Student: How does a binder grip a site that mixes greasy helix surfaces with polar and charged loops? It has to cover the hydrocarbon without stranding hydrogen-bonding groups. Here the target is a group 1 truncated hemoglobin from Shimazuella and the binder is a nanobody, each numbered sequentially along its chain.

Target: MEDESIYDSFGGEKTIAAIVHEFHHLLVTDEKLAHYFQDVNLNHLRIGQMTLLIIYLFGGPNRYHGKNMREIHKGLYISSEAYERAVTHFKKAMKKYNTPIRLMAKVEALLRGVKPHIVMK

Starting nanobody: QVQLVESGGGLVQPGGSLRLSCVASGFTSSDSIDNWFRQAPGKEREFVAGVLSHFDSIYYADSVKGRFTVSRDDAKNTVYLQMNSLKPEDTGVYYCKRLELKRFRELWGQGTQVTVSS

Computed backbone of the complex, before any changes:
């Protein structure tokens, strides 16, 4: 129990994939964030890649073979404000799928650790 | 229990160099996010540099970019911070933090003092 990864706490990838699908929807419909997602023909691929990355970050299997975190966000100049909006959307997605408060807190701590690797430069 | 131990701090003149080490004292996973923070007297702790190992993602705060280099030696369970061209404003206690992904465990060191003064 105390050694359980976030991935195991969600019971594997099914719920995580559903949360990521909702997260992506919230991102692309947010007026302040939509410009990061201009090529709608990439939505399916983008959701798939996000899911694999998040599964790994949650301590699950590493099946991601795409660009590294820096390369994915290179040239986007994501502000701290934009990052925090994205975190809010991820929390909304987790709430939609009845994620326990304690598990949501773990995800927020993870996202705080990742933030410096995504936000500008 | 696993603890992180920083070492390599000390007193150095402006323009000097120091290399900090952060060593895990027990078993820990290399699937981790490893960040360095620092805290000057009377100020809040601030991010300095970090590495996300499996994505070759390395990031530096603007105030240290070009002067500091972070690296990892997974065989030794050690994260390094090479600090060059040190300035008085780099003075503070430097902390390493590791977030293990698979176990979801946050580990903090107790800090090492870096003092830059003439």
């Amino acid at each position: 129990m105390e050694d359980e990864s976030i991935y195991d706490s969600f019971g594997g990838e099914k719920t995580i994939a559903a949360i990521v699908h909702e997260f992506h929807h919230l991102l692309v419909t947010d007026e302040k964030l939509a410009h990061y997602f201009q090529d709608v023909n990439l939505n399916h691929l983008r959701i798939g890649q996000m899911t694999l990355l998040i599964i790994y970050l949650f301590g699950g299997p590493n099946r991601y073979h795409g660009k590294n975190m820096r390369e994915i966000h290179k040239g986007l100049y994501i502000s701290s404000e934009a990052y925090e909006r994205a975190v809010t959307h991820f929390k909304k997605a987790m709430k939609k799928y009845n994620t326990p408060i304690r598990l949501m807190a773990k995800v927020e701590a993870l996202l705080r650790g990742v933030k410096p690797h995504i936000v500008m430069k | 229990q696993v603890q992180l131990v920083e070492s390599g701090g000390g007193l150095v003149q402006p323009g000097g160099s120091l290399r900090l080490s952060c060593v895990a004292s027990g078993f820990t996973s290399s699937d981790s996010i490893d960040n360095w923070f620092r805290q000057a007297p009377g100020k809040e702790r601030e991010f300095v540099a970090g590495v996300l190992s499996h994505f070759d993602s390395i990031y530096y705060a603007d105030s240290v970019k070009g002067r500091f280099t972070v690296s990892r030696d997974d065989a030794k369970n050690t994260v390094y911070l090479q600090m060059n061209s040190l300035k008085p404003e780099d003075t503070g206690v430097y902390y390493c933090k590791r977030l293990e992904l698979k176990r979801f465990r946050e580990l903090w060191g107790q800090g090492t003092q870096v003092t830059v003064s003439s």

Tutor: Every structure and outcome here is computed from a model of the interface, with nothing measured. Each design adds a mutation to the template, the best nanobody so far.

Student: Take L52->I, in CDR2. The leucine rests against the target's L57, M69 and H117.

Tutor: It comes out ahead in the prediction and becomes the template. Isoleucine keeps M69 and H117 but leaves L57. The binder's N35 gains a hydrogen bond to the target's G113 backbone, while its H54 loses one to the target's Y56. Branching nearer the backbone may settle the neighbours more favorably.

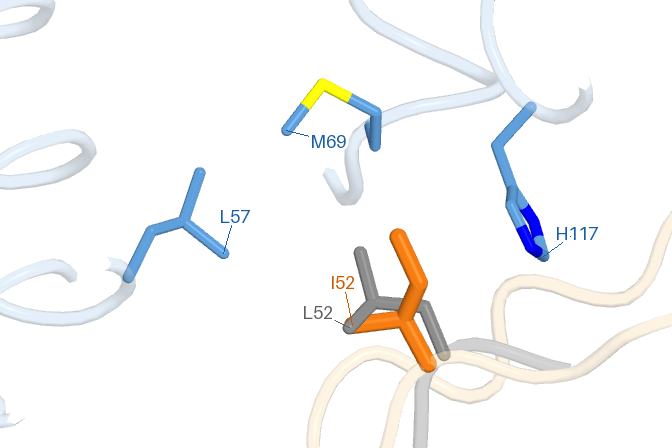
L52->I beside target L57, M69 and H117, with the old side chain gray, the new one orange and target residues blue. Dashes in these pictures mark polar contacts in a single prediction; the text goes by what most predictions agree on, which may be fewer bonds.

Student: What about L99->N, in CDR3, where leucine touches the target's L110?

Tutor: A large predicted loss, so the template stays. The model cannot place this nanobody with confidence. Probably a polar amide is a poor partner for a hydrocarbon side chain.

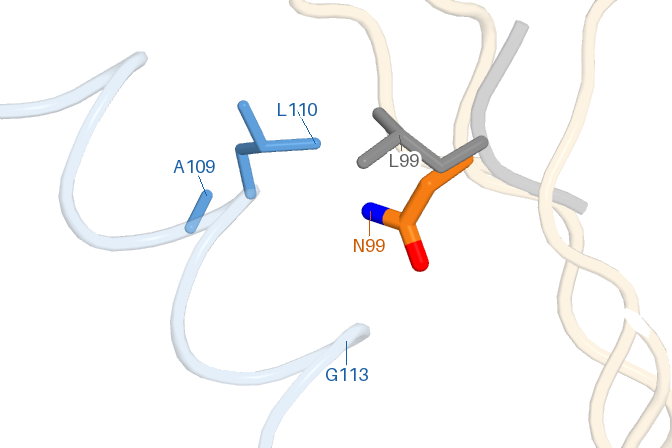
L99->N laid onto the template's pose, near target A109, L110 and G113.

Student: And L99->I, replacing that same leucine against L110?

Tutor: This comes out far ahead in the prediction and is carried forward. Isoleucine still meets L110. The binder's F104 gains a backbone hydrogen bond with the target's E4, and its I52 leaves the target's M69. The position seems to need hydrocarbon, with shape mattering too, though the contacts hardly explain so large a gain.

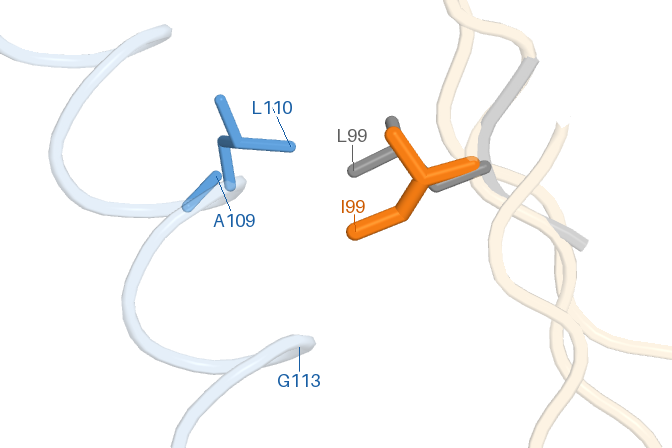
L99->I near target A109, L110 and G113.

Student: What does F104->Q do? Besides that backbone bond to E4, this CDR3 residue lays its ring against the target's I6 and K106.

Tutor: It falls far behind in the prediction, with no reliable placement, and is dropped. Glutamine could still offer a backbone bond, so the likely cost is losing the ring's cover over I6 and the hydrocarbon stem of K106.

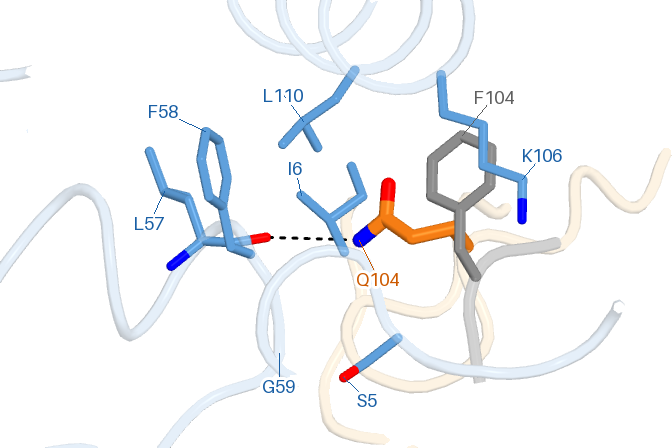
F104->Q among target residues including I6, K106 and L110.

Student: How about S53->R, in CDR2? The serine hydrogen-bonds to the target's Y56.

Tutor: The prediction is essentially level, and the template keeps serine. Arginine finds no lasting partner on the target, which suggests the serine's bond is dispensable here.

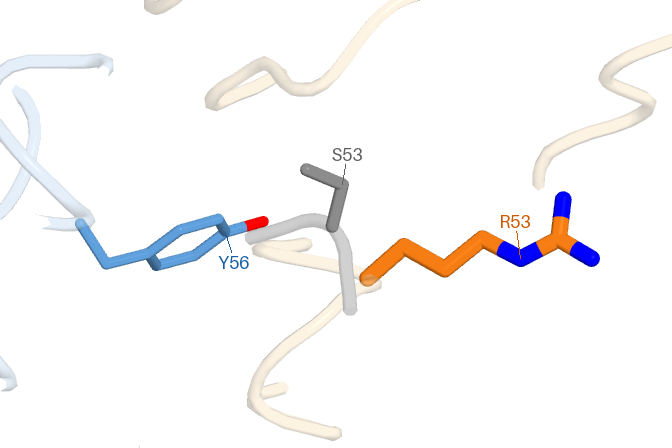
S53->R beside target Y56.

Student: Consider N35->Y, in CDR1. The asparagine hydrogen-bonds to the target's H117 and G113 backbone.

Tutor: The predicted loss is large, and the binding arrangement becomes uncertain. Tyrosine probably cannot reproduce the compact amide's bonds, and its bulk may add to the trouble. Asparagine stays.

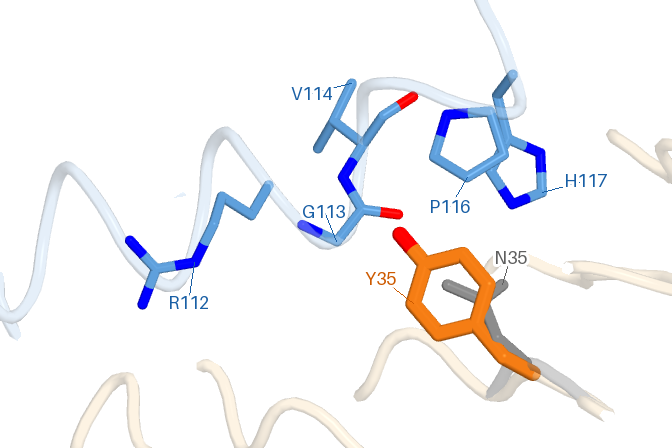
N35->Y laid onto the template's pose, near target G113, P116 and H117.

Student: What happens with F55->P? This CDR2 phenylalanine touches the target's L53, Y56, Y64 and N68, and its backbone hydrogen-bonds to N68.

Tutor: Neither a predicted gain nor a loss, so the template stands. Proline retains only the packing with Y64 and N68. However, the binder's I52 regains the target's M69, and its S57 touches the target's N68 and bonds to the R70 backbone. These may offset the missing ring.

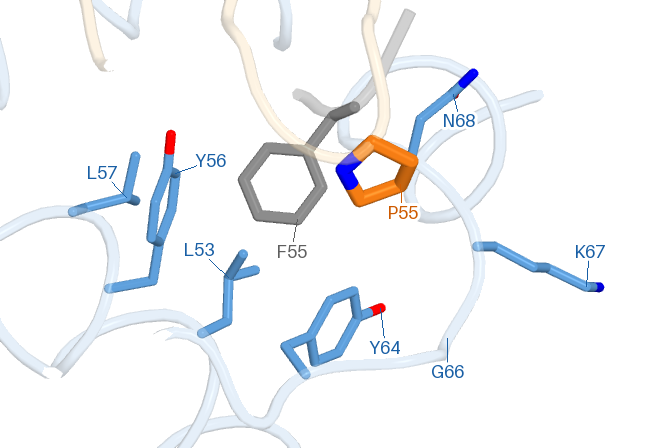
F55->P near target L53, Y56, Y64 and N68.

Student: And I33->F, in CDR1? The isoleucine only grazes the target's L110, G113, V114 and H117.

Tutor: It comes out far behind in the prediction and is set aside. No trustworthy arrangement emerges. Light contact need not mean spare room, and a rigid ring may be too big against this helix.

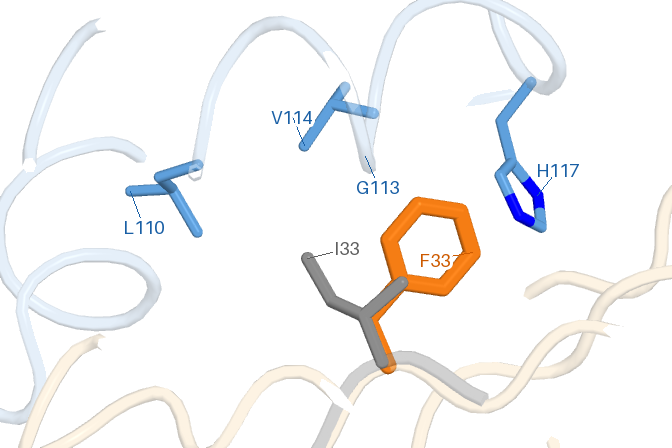
I33->F laid onto the template's pose, near target L110, G113, V114 and H117.

Student: What about R105->A, in CDR3, where arginine just brushes the target's E2?

Tutor: The prediction hardly moves, and the template is unchanged. Alanine holds no persistent contact. Elsewhere, the binder's S53 gains a backbone bond to the target's Y56, and its H54 loses a bond to the target's N62. Opposite charges that scarcely meet probably contribute little.

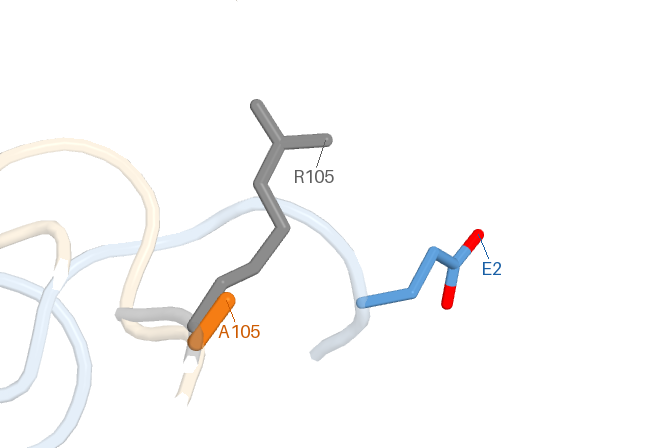
R105->A near target E2.

Student: How does D31->R fare? This CDR1 aspartate leans on the target's Y56 and hydrogen-bonds to it.

Tutor: It is a predicted tie, so aspartate remains. Arginine touches the target's Y56 and G59 and bonds to the backbones of Y56 and G60. Among other shifts, the binder's K102 loses its bonds to the G59 and G60 backbones, and its L101 leaves Y56. Arginine seems to take over work its neighbours already do.

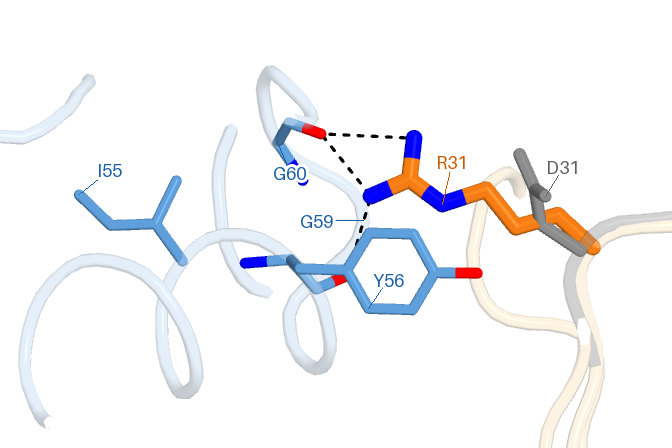
D31->R near target Y56, G59 and G60.

Student: Now F55->L. The phenylalanine still has the target's L53, Y56, Y64 and N68, including the backbone bond to N68.

Tutor: A predicted gain, and the template takes it. Leucine sits against the target's L53, Y56 and L57, giving up Y64 and N68. The binder's S53 gains a backbone bond to Y56 and its Y59 reaches the target's R70, while its H54 loses the bond to N62. As with proline, the ring appears unnecessary, but leucine may fit the greasy helix face better than either.

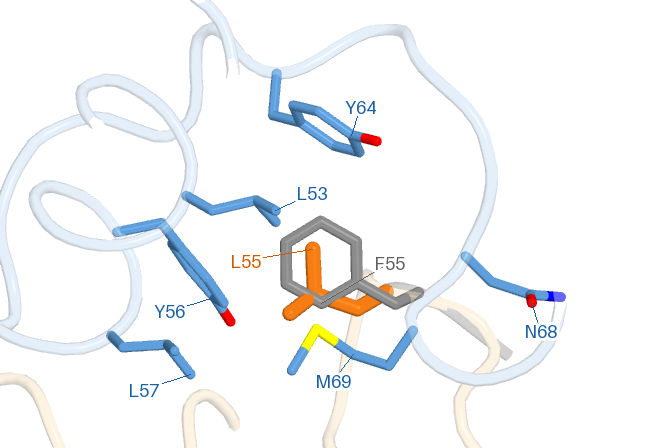
F55->L near target L53, Y56, L57, Y64 and N68.

Student: What of Y59->I, in CDR2? The tyrosine lies against the target's R70, P116 and H117.

Tutor: It comes out ahead in the prediction and joins the template. Isoleucine keeps H117, trading R70 and P116 for the target's M120. A compact hydrocarbon may nestle against methionine more readily than a long phenol does.

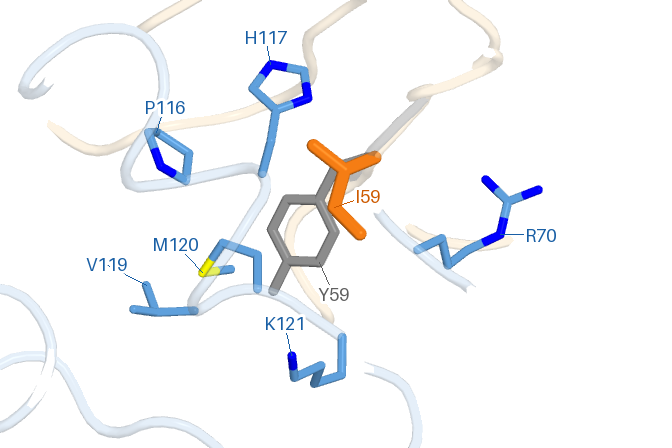
Y59->I near target R70, P116, H117 and M120.

Student: And R103->K, in CDR3? The arginine rests against the target's D3.

Tutor: No real predicted change, so arginine stays. Lysine also meets D3, and the binder's K102 gains a backbone bond with the target's S5. Either long, positive side chain seems adequate beside this acidic stretch.

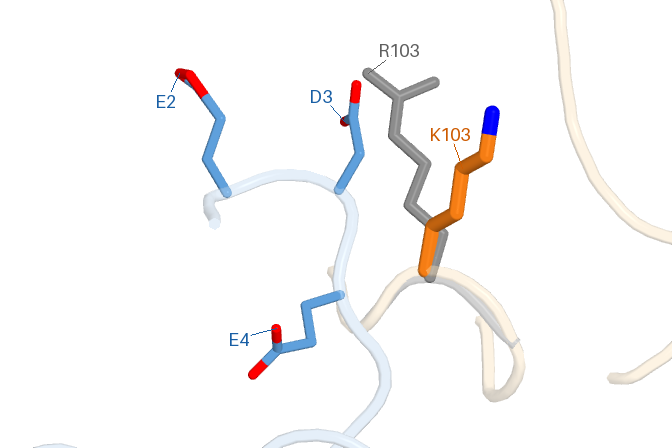
R103->K near target E2, D3 and E4.

Student: What about N35->I, replacing the asparagine bonded to the target's G113 backbone and H117?

Tutor: That brings a large predicted loss and is not kept. Isoleucine only skims G113 and makes neither bond. The binder's D31 also loses the target's Y56, and new packing by the binder's I33 and I59 does not compensate. Together with tyrosine, this points to the amide's bonds as the missing ingredient.

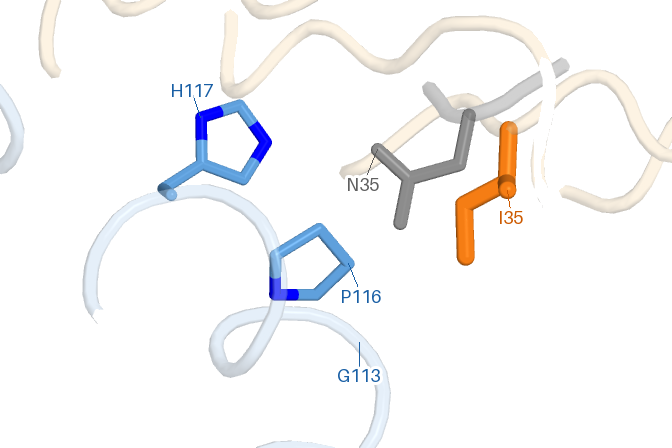
N35->I near target G113, P116 and H117.

Student: Take L101->H, in CDR3. The leucine lies against the target's Y56 and L57.

Tutor: The prediction puts it far behind, and leucine stays. Histidine touches the target's L57 and G59 and bonds to the Y56 and G59 backbones. Yet it stops packing against Y56, and the binder's D31 loses that residue too. The new bonds apparently cannot repay the lost hydrophobic fit.

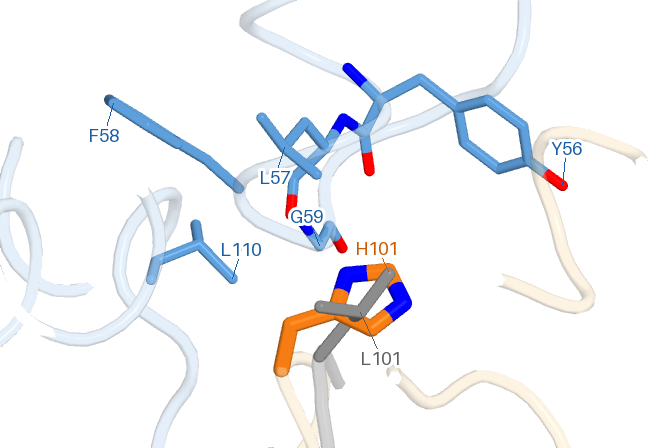
L101->H near target Y56, L57 and G59.

Student: And N35->V, again replacing the asparagine bonded to the target's G113 and H117?

Tutor: It is a large predicted loss, leaving the template as it is. Valine makes only faint contact with G113. Among other shifts, the binder's I59 leaves the target's M120. Valine is close to asparagine in size, so bulk alone is an unlikely explanation. All three replacements lack the amide.

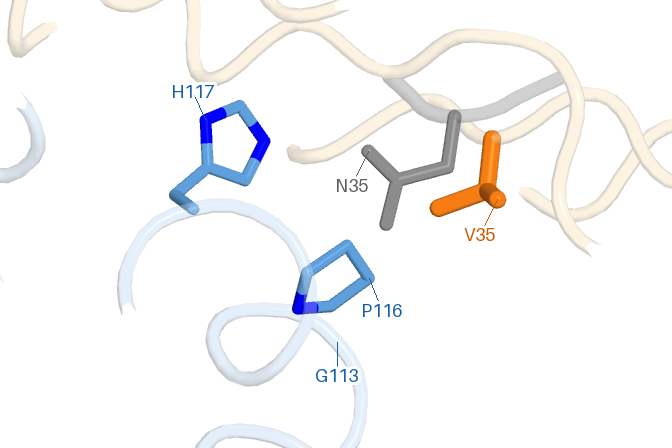
N35->V near target G113, P116 and H117.

Student: Which design is best overall?

Tutor: The one carrying L52->I, L99->I, F55->L and Y59->I. It comes out far ahead of the start in the prediction, with a confidently modelled interface.

Final nanobody: QVQLVESGGGLVQPGGSLRLSCVASGFTSSDSIDNWFRQAPGKEREFVAGVISHLDSIIYADSVKGRFTVSRDDAKNTVYLQMNSLKPEDTGVYYCKRIELKRFRELWGQGTQVTVSS

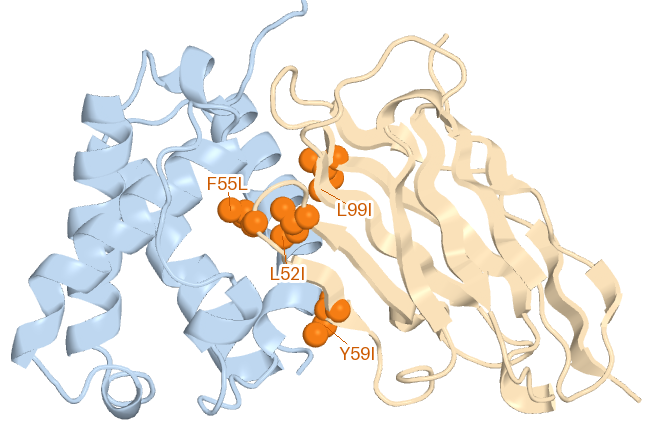
The whole final complex, with the target pale blue, the binder pale orange and side chains that differ from the start as orange spheres.

Student: So what does this target want from a binder?

Tutor: The predictions favor well-fitted hydrocarbon against its helices. Binder I99 meets target L110, binder L55 and L101 cover target Y56 and L57, and binder I52 and I59 flank target H117. The binder's F104 supplies a ring against target I6 and K106. Amid this packing, the predictions strongly favor asparagine at binder position 35, bonded to the target's H117 and G113 backbone.

They disfavor polar replacements at binder positions 99, 101 and 104, a bulky ring at 33, and trading away the amide at 35. The charge changes tried at 31, 53 and 105 make little predicted difference, and position 103 accepts arginine or lysine.